# Binder design against Immunity protein 30 domain-containing protein

The target is the Immunity protein 30 domain-containing protein of Lactococcus hodotermopsidis.

Target sequence: MVSNMGKLLEEIKHSLENERDFNKTVNILKPLDEEVLREALICLAIDSQNMNYYFLILQLIQENETWTHHLTASRLLSVSLVSFEGAENIALNHLRRAIELDNDNVELKL

Starting design: MSLEEEKREAIRKIIDEYPDEAVEILEEILEKEPSGFIKILIAEELYKEIKKGNKRYVKLLKKILF

Structure prediction before any mutation:
């Protein structure tokens, strides 16, 4: 069986980079489990160094702000796109926001 | 093993094997290595501990985030 992740990565990359269709790409990403989404974006961003993978997760956050999307954004900037100026601070802001949204389970007053 | 995984494992080892010294060790790392990448890894692992009820890391986590 060919890897389902490999086919997914090719579909996302083709839609974003070859077809240059941001909205289509967002629609591909929306139904994904967060763990799959995170792995896919991190891998593709490492390979391409294309900030549009960060803009994709920003659009998902704008449409449905979840702590897990913010964690994905933080890791995308801190793992894949760390070389871009300002990525560190933006990633920290995303992590802070993720913790704020998840704060129901801890005493942290963030 | 990737560089991220290696550094995360080192952070976990400090927390798990040297719990009484962990805050001091992690603070020293943050002072000597002002990398946002390291800050984020430490913050993530500290948050996991705080969620388990280990409140000793609350002060350090707040320092990293703010």
């Amino acid at each position: 069986m060919v890897s389902n992740m490999g086919k997914l990565l090719e579909e996302i990359k083709h839609s974003l980079e070859n077809e240059r269709d941001f909205n289509k790409t967002v629609n591909i990403l929306k139904p994904l489990d967060e763990e799959v989404l995170r792995e896919a974006l991190i891998c593709l961003a490492i390979d391409s160094q294309n900030m549009n993978y960060y803009f994709l997760i920003l659009q998902l956050i704008q449409e449905n702000e979840t702590w897990t999307h913010h964690l994905t954004a933080s890791r995308l900037l801190s793992v894949s796109l760390v070389s871009f100026e300002g990525a560190e601070n933006i990633a920290l802001n995303h992590l802070r926001r993720a913790i704020e949204l998840d704060n129901d389970n801890v005493e942290l007053k963030l | 093993m990737s560089l991220e995984e290696e550094k995360r494992e080192a952070i976990r080892k400090i927390i798990d094997e040297y719990p009484d010294e962990a805050v001091e060790i992690l603070e020293e790392i943050l002072e000597k290595e002002p990398s946002g990448f390291i800050k984020i890894l430490i913050a993530e692992e500290l948050y996991k501990e705080i969620k388990k009820g280990n409140k000793r890391y609350v002060k350090l986590l707040k320092k990293i985030l703010f």

All structures and binding outcomes here are computed predictions, and none has been measured in an experiment.

## 1. I40R and K55H

Together, I40R and K55H are expected to make little difference. In the starting binder, I40 on helix 3 rests against target S78, A91 and L92, while K55 on helix 4 touches target E107. The new design cannot be placed reliably, so its contacts are unknown. The starting sequence remains the working design.

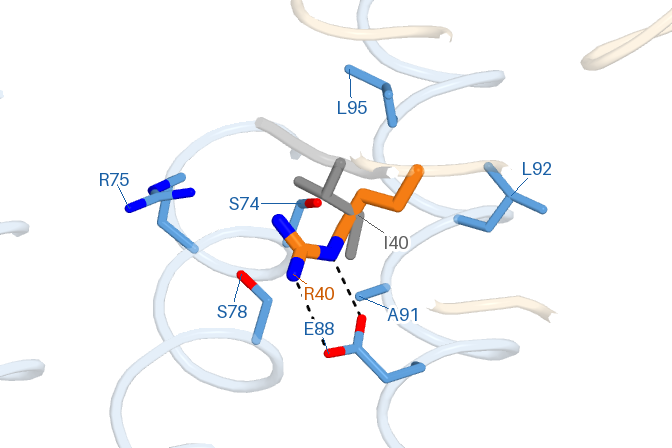
I40R near target S78, A91 and L92, with the old side chain gray, the new one orange and target residues blue. Here and below, any dashes link polar atoms that lie close in one sampled model; the text goes by what most predictions agree on, which may be fewer bonds.

## 2. F37L and F66Y

The pair F37L and F66Y is predicted to stabilize the complex. On helix 3, leucine keeps phenylalanine's contact with target S78. At the binder's C-terminus, tyrosine still lies against target R96, loses L110 and gains a hydrogen bond to E100. Its hydroxyl is a plausible source of the gain, though neither change is tested alone. Both enter the working design.

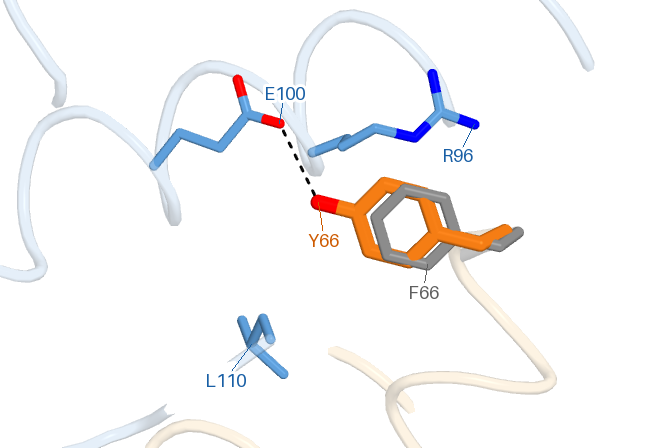
F66Y with target R96, E100 and L110.

## 3. Y47V and Y66V

Y47V with Y66V is expected to hurt badly. Y47, on helix 3, touches target I99 and hydrogen-bonds to D102, while Y66 engages target R96 and E100. Valine has neither tyrosine's reach nor its hydroxyl, which may explain why no dependable binding arrangement emerges. Both tyrosines stay.

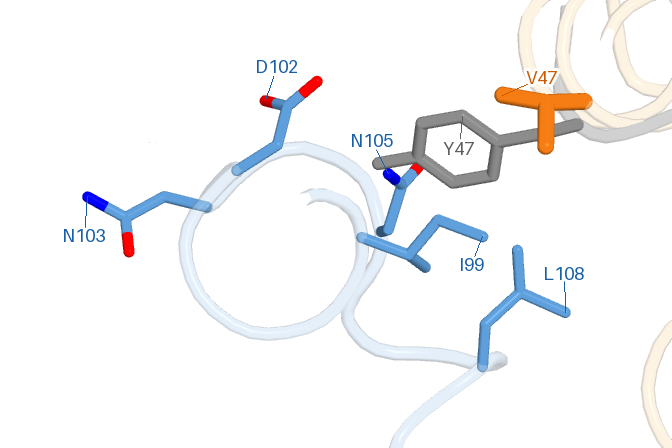
Y47V with target I99, D102 and L108.

## 4. R8G and G36M

Combining R8G and G36M is predicted to destabilize the complex. Glycine removes a helix 1 charge close to the like-charged target R75, but also tends to weaken helices. M36, on helix 3, touches target S78, V82, A87 and E88, replacing glycine's backbone hydrogen bond to E88. Binder K39 gains a salt bridge to target E88, while E44 loses target L95 and Y66 its bond to target E100. The lost hydrogen bonds may outweigh the added packing. Neither change is kept.

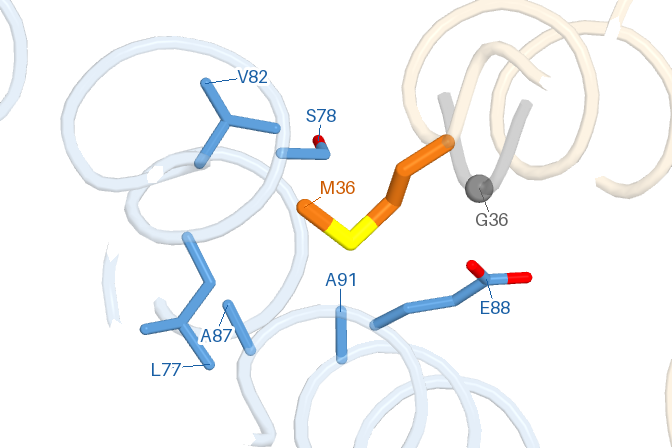
G36M with target S78, V82, A87 and E88.

## 5. I40V

On its own, I40V is expected to help. Valine, one carbon smaller, keeps target A91 and L92 and gives up L95. Binder K55 gains a salt bridge to target E107 and L61 reaches target L108, while E44 and L65 lose target L95 and I99, respectively. The smaller side chain may let the binder settle into a better position. V40 joins the working design.

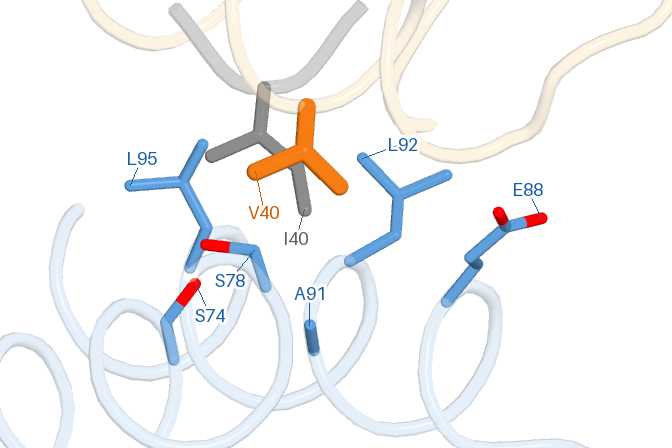
I40V with target A91, L92 and L95.

## 6. R8K and Y66F

A large destabilization is predicted for R8K with Y66F. K8 has no consistent target partner. F66 keeps target R96 but loses the E100 hydrogen bond and the L110 contact seen in the working design. Binder V40 loses target A91, although E44 and L65 gain target L95. The missing hydroxyl may matter, but R8K could share the blame. Both changes are dropped.

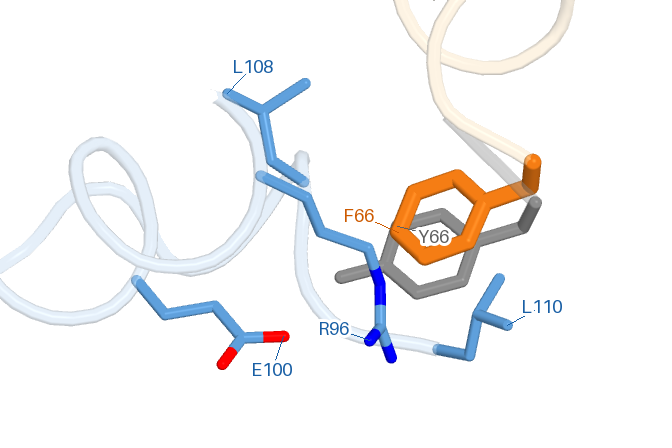
Y66F with target R96, E100 and L110.

## 7. R8Q and Y47F

R8Q and Y47F together are expected to hurt severely. Y47 touches target I99, D102, N105 and L108, and phenylalanine cannot supply its hydrogen bond to D102. Glutamine removes the charge near target R75. With the binder's placement now uncertain, the hydroxyl is only a suspect, and the working design stands.

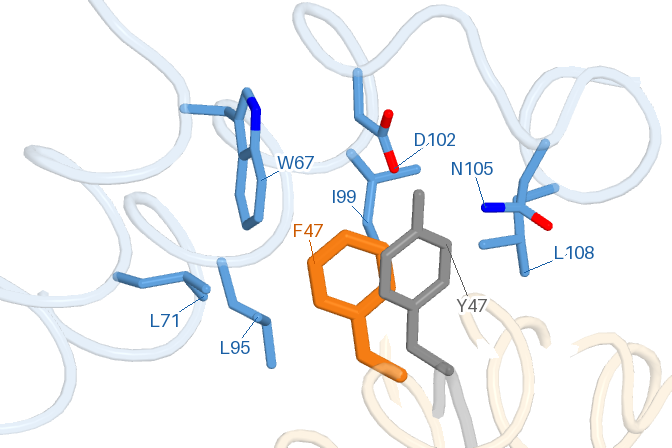
Y47F with target I99, D102, N105 and L108.

## 8. V40W

The single change V40W is predicted to destabilize the complex strongly. Tryptophan keeps target A91 and L92, adds R75 and hydrogen-bonds to S74 and S78. Binder K62 also gains a hydrogen bond to the backbone of target E107. These gains do not explain the outcome; perhaps the large, rigid ring is awkward to fit between the helices. Valine stays.

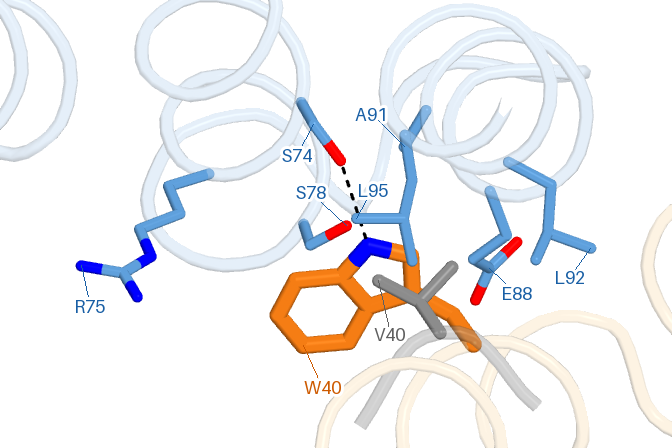
V40W with target S74, R75, S78, A91 and L92.

## 9. K48N and L65M

Pairing K48N with L65M is expected to hurt. N48 removes a helix 3 charge near target R75 and finds no lasting partner. M65, on helix 4, keeps target R96, adds a backbone hydrogen bond to it and reaches L92 and L95. Binder K51, however, loses its salt bridge to target D102, which may cost more than methionine adds. The pair is set aside.

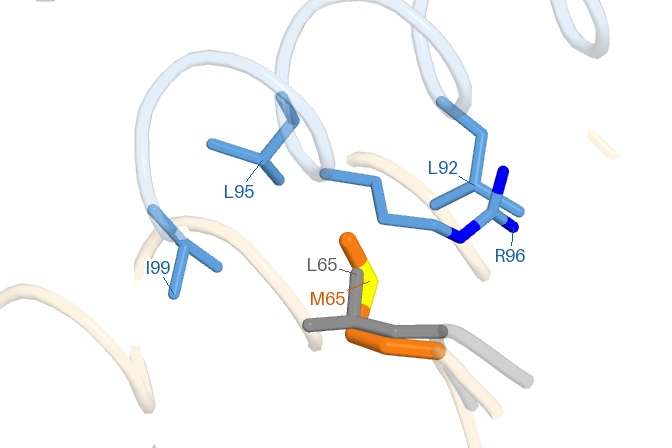
L65M with target L92, L95 and R96.

## 10. Y47I

Y47I alone is predicted to be highly destabilizing. Isoleucine is hydrophobic, like the target's I99 and L108, but is shorter than tyrosine and cannot hydrogen-bond to target D102. No trustworthy complex is modelled. This isolates Y47 as important, probably for both its ring and its hydroxyl, and it is retained.

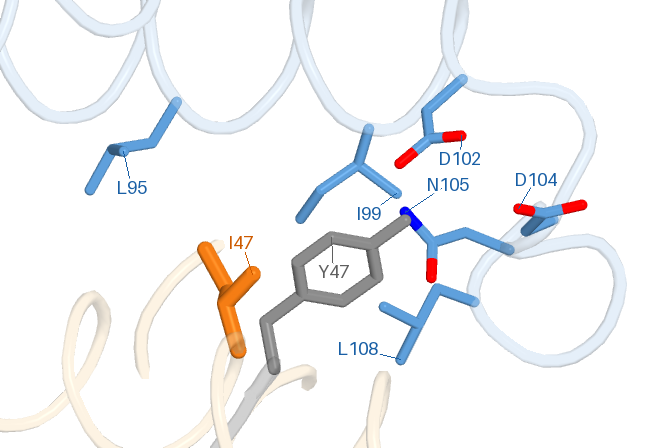
Y47I with target I99, D102, N105 and L108.

## 11. Y47L and Y66F

With Y47L and Y66F, the expected harm is large. L47 only grazes target L71, L95, I99 and L108, and F66 lies against target R96 and I99. The tyrosines' hydrogen bonds to target D102 and E100 are gone. Binder V40 gains target E88, and E44 hydrogen-bonds to target S74 and S78, but these apparently cannot compensate. Neither change is carried forward.

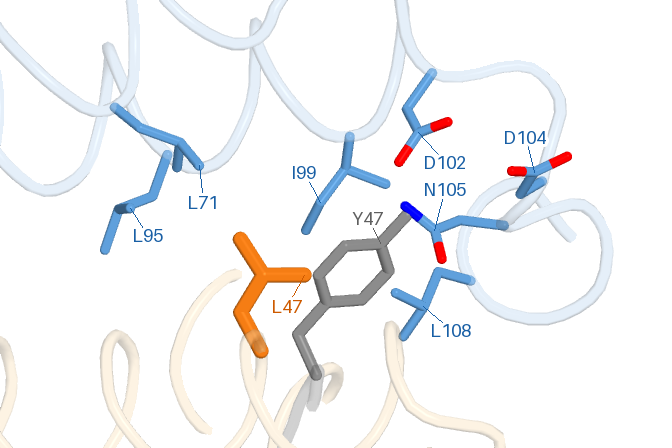
Y47L with target L71, L95, I99, D102 and L108.

## 12. E44D and L61Y

E44D plus L61Y is predicted to destabilize the complex greatly. E44, on helix 3, forms a salt bridge with target R75, and L61, on helix 4, touches target L108. Aspartate may fall short, or tyrosine may crowd its site; the modelled arrangement is too uncertain to tell. The working design is unchanged.

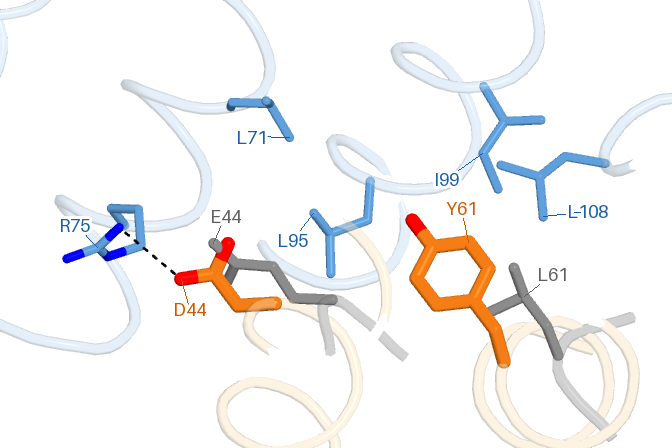
L61Y and E44D with target R75, L95 and L108.

## 13. L37I and K62E

The changes L37I and K62E are expected to hurt a great deal. I37 keeps target S78 and adds E88, including a backbone hydrogen bond. On helix 4, E62 keeps target L110 but loses lysine's contact with L108, and Y47 loses target N105. Reversing the charge near target E107 could be unfavorable, though the contacts do not settle the cause. Both changes are discarded.

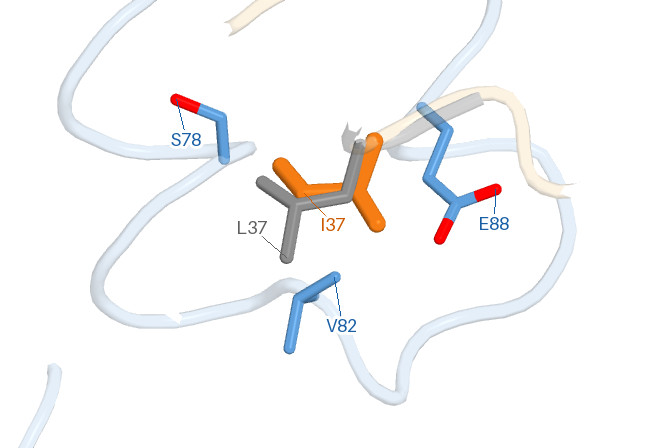
L37I with target S78, V82 and E88.

## 14. G36R and V40Y

For G36R with V40Y, the prediction is a sharp destabilization. G36 offers a backbone hydrogen bond to target E88, and V40 fits against target A91 and L92. The binder has no reliable placement once both are enlarged. Crowding would be consistent with G36M and V40W, but remains an inference. The small residues stay.

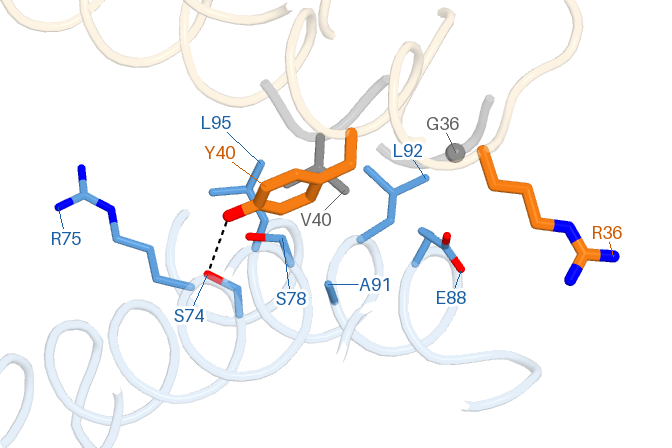
V40Y and G36R with target S78, E88, A91 and L92.

## 15. K62Y and Y66A

Making K62Y and Y66A together is expected to hurt heavily. A ring replaces the flexible lysine lying along target L108 and L110, while alanine removes the ring against target R96 and the hydroxyl that bonds to E100. Either could loosen this end of the binder, and the new contacts cannot be established. Neither is adopted.

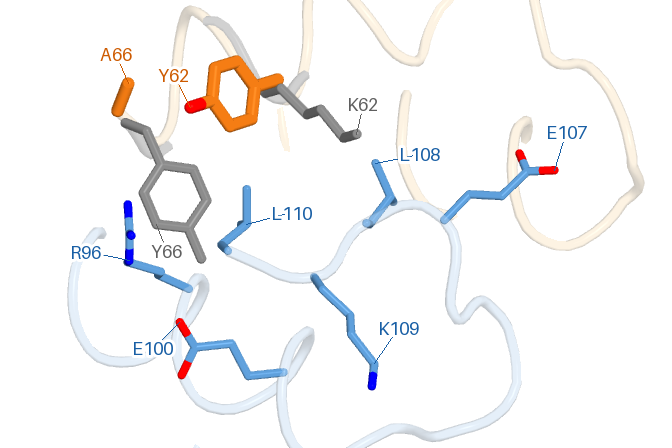
K62Y and Y66A with target R96, E100, L108 and L110.

## 16. A43D and L65F

A43D and L65F are jointly predicted to destabilize the complex severely. A43, on helix 3, brushes target L95, so aspartate would put a charge beside a hydrophobic side chain. Phenylalanine adds bulk where L65 meets target R96. Without a credible model of the complex, both explanations are tentative. The working design stands.

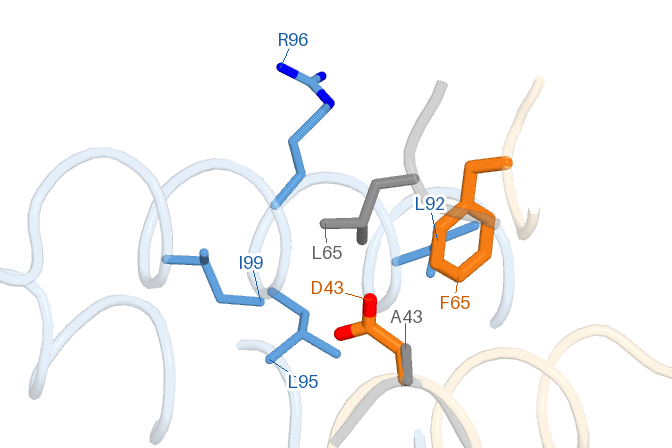
L65F and A43D, laid onto the earlier design's pose, with target L92, L95, R96 and I99.

## 17. L37M

By itself, L37M is expected to hurt. Methionine only skims target S78, where leucine sits firmly. Binder V40 trades target A91 for S78, and E44 gains target L95. The more flexible side chain may hold this end of helix 3 less well, so leucine stays.

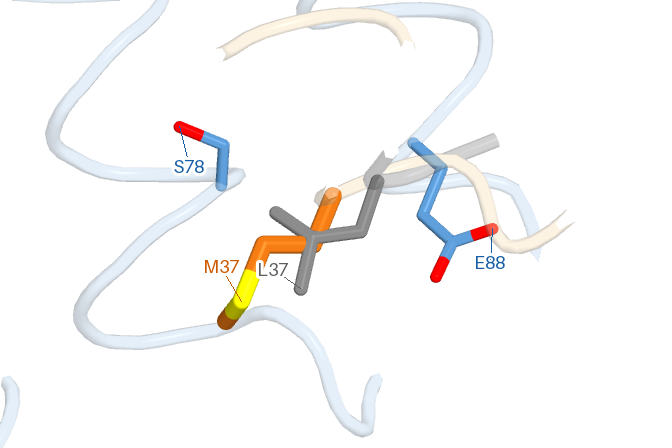
L37M with target S78 and E88.

## 18. I38L and K55E

The combination of I38L and K55E is predicted to stabilize the complex. Position 38, on helix 3, has no persistent target contact before or after. E55 gives up lysine's salt bridge to target E107, and Y47 loses target N105. The contacts do not explain the gain, which might arise within the binder, since leucine favors helices more than isoleucine does. Both changes are kept.

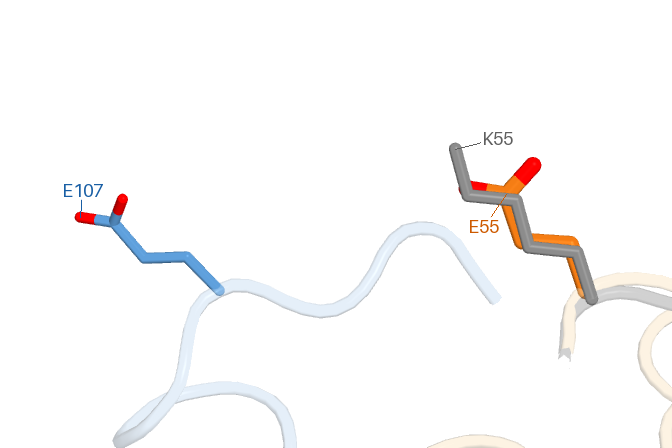
K55E with target E107.

## What the target favors

The last working design is the best overall. It carries F37L, I38L, I40V, K55E and F66Y, has a confidently modelled interface and is expected to bind far better than the starting design.

Final design: MSLEEEKREAIRKIIDEYPDEAVEILEEILEKEPSGLLKVLIAEELYKEIKKGNERYVKLLKKILY

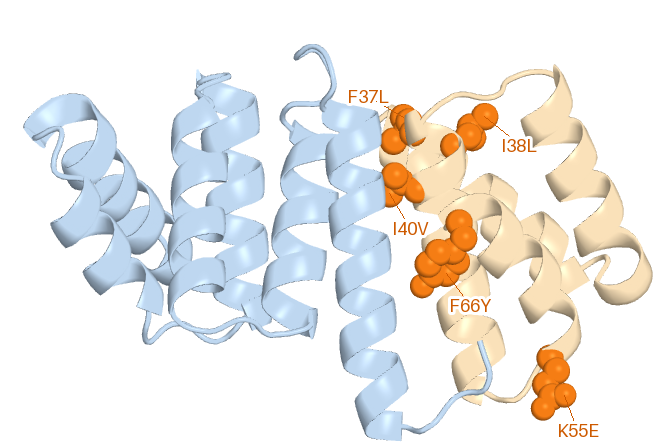
The final complex, with the target pale blue, the binder pale orange and side chains that differ from the start as orange spheres.

The predictions favor an interface built on binder helices 3 and 4 and the C-terminus. Position 47 wants tyrosine, spanning target I99 and L108 and hydrogen-bonding to D102. Position 40 does best with a small hydrophobic valine against target A91 and L92, and position 37 prefers leucine to methionine.

Evidence from paired changes, which is less certain, favors tyrosine at 66 for target R96 and E100, and glycine at 36 beside target E88. It also supports keeping E44 opposite target R75, L61 and K62 near target L110, and L65 against target R96. The salt bridge from binder K51 to target D102 looks worth preserving, whereas the one from K55 to target E107 appears dispensable.

The predictions argue against replacing either tyrosine, placing aromatic bulk at 40 and, more tentatively, putting acidic residues at 43 or 62. No design that removes binder R8 or K48 improves, despite their closeness to the like-charged target R75, and added contacts alone are a poor guide to predicted binding.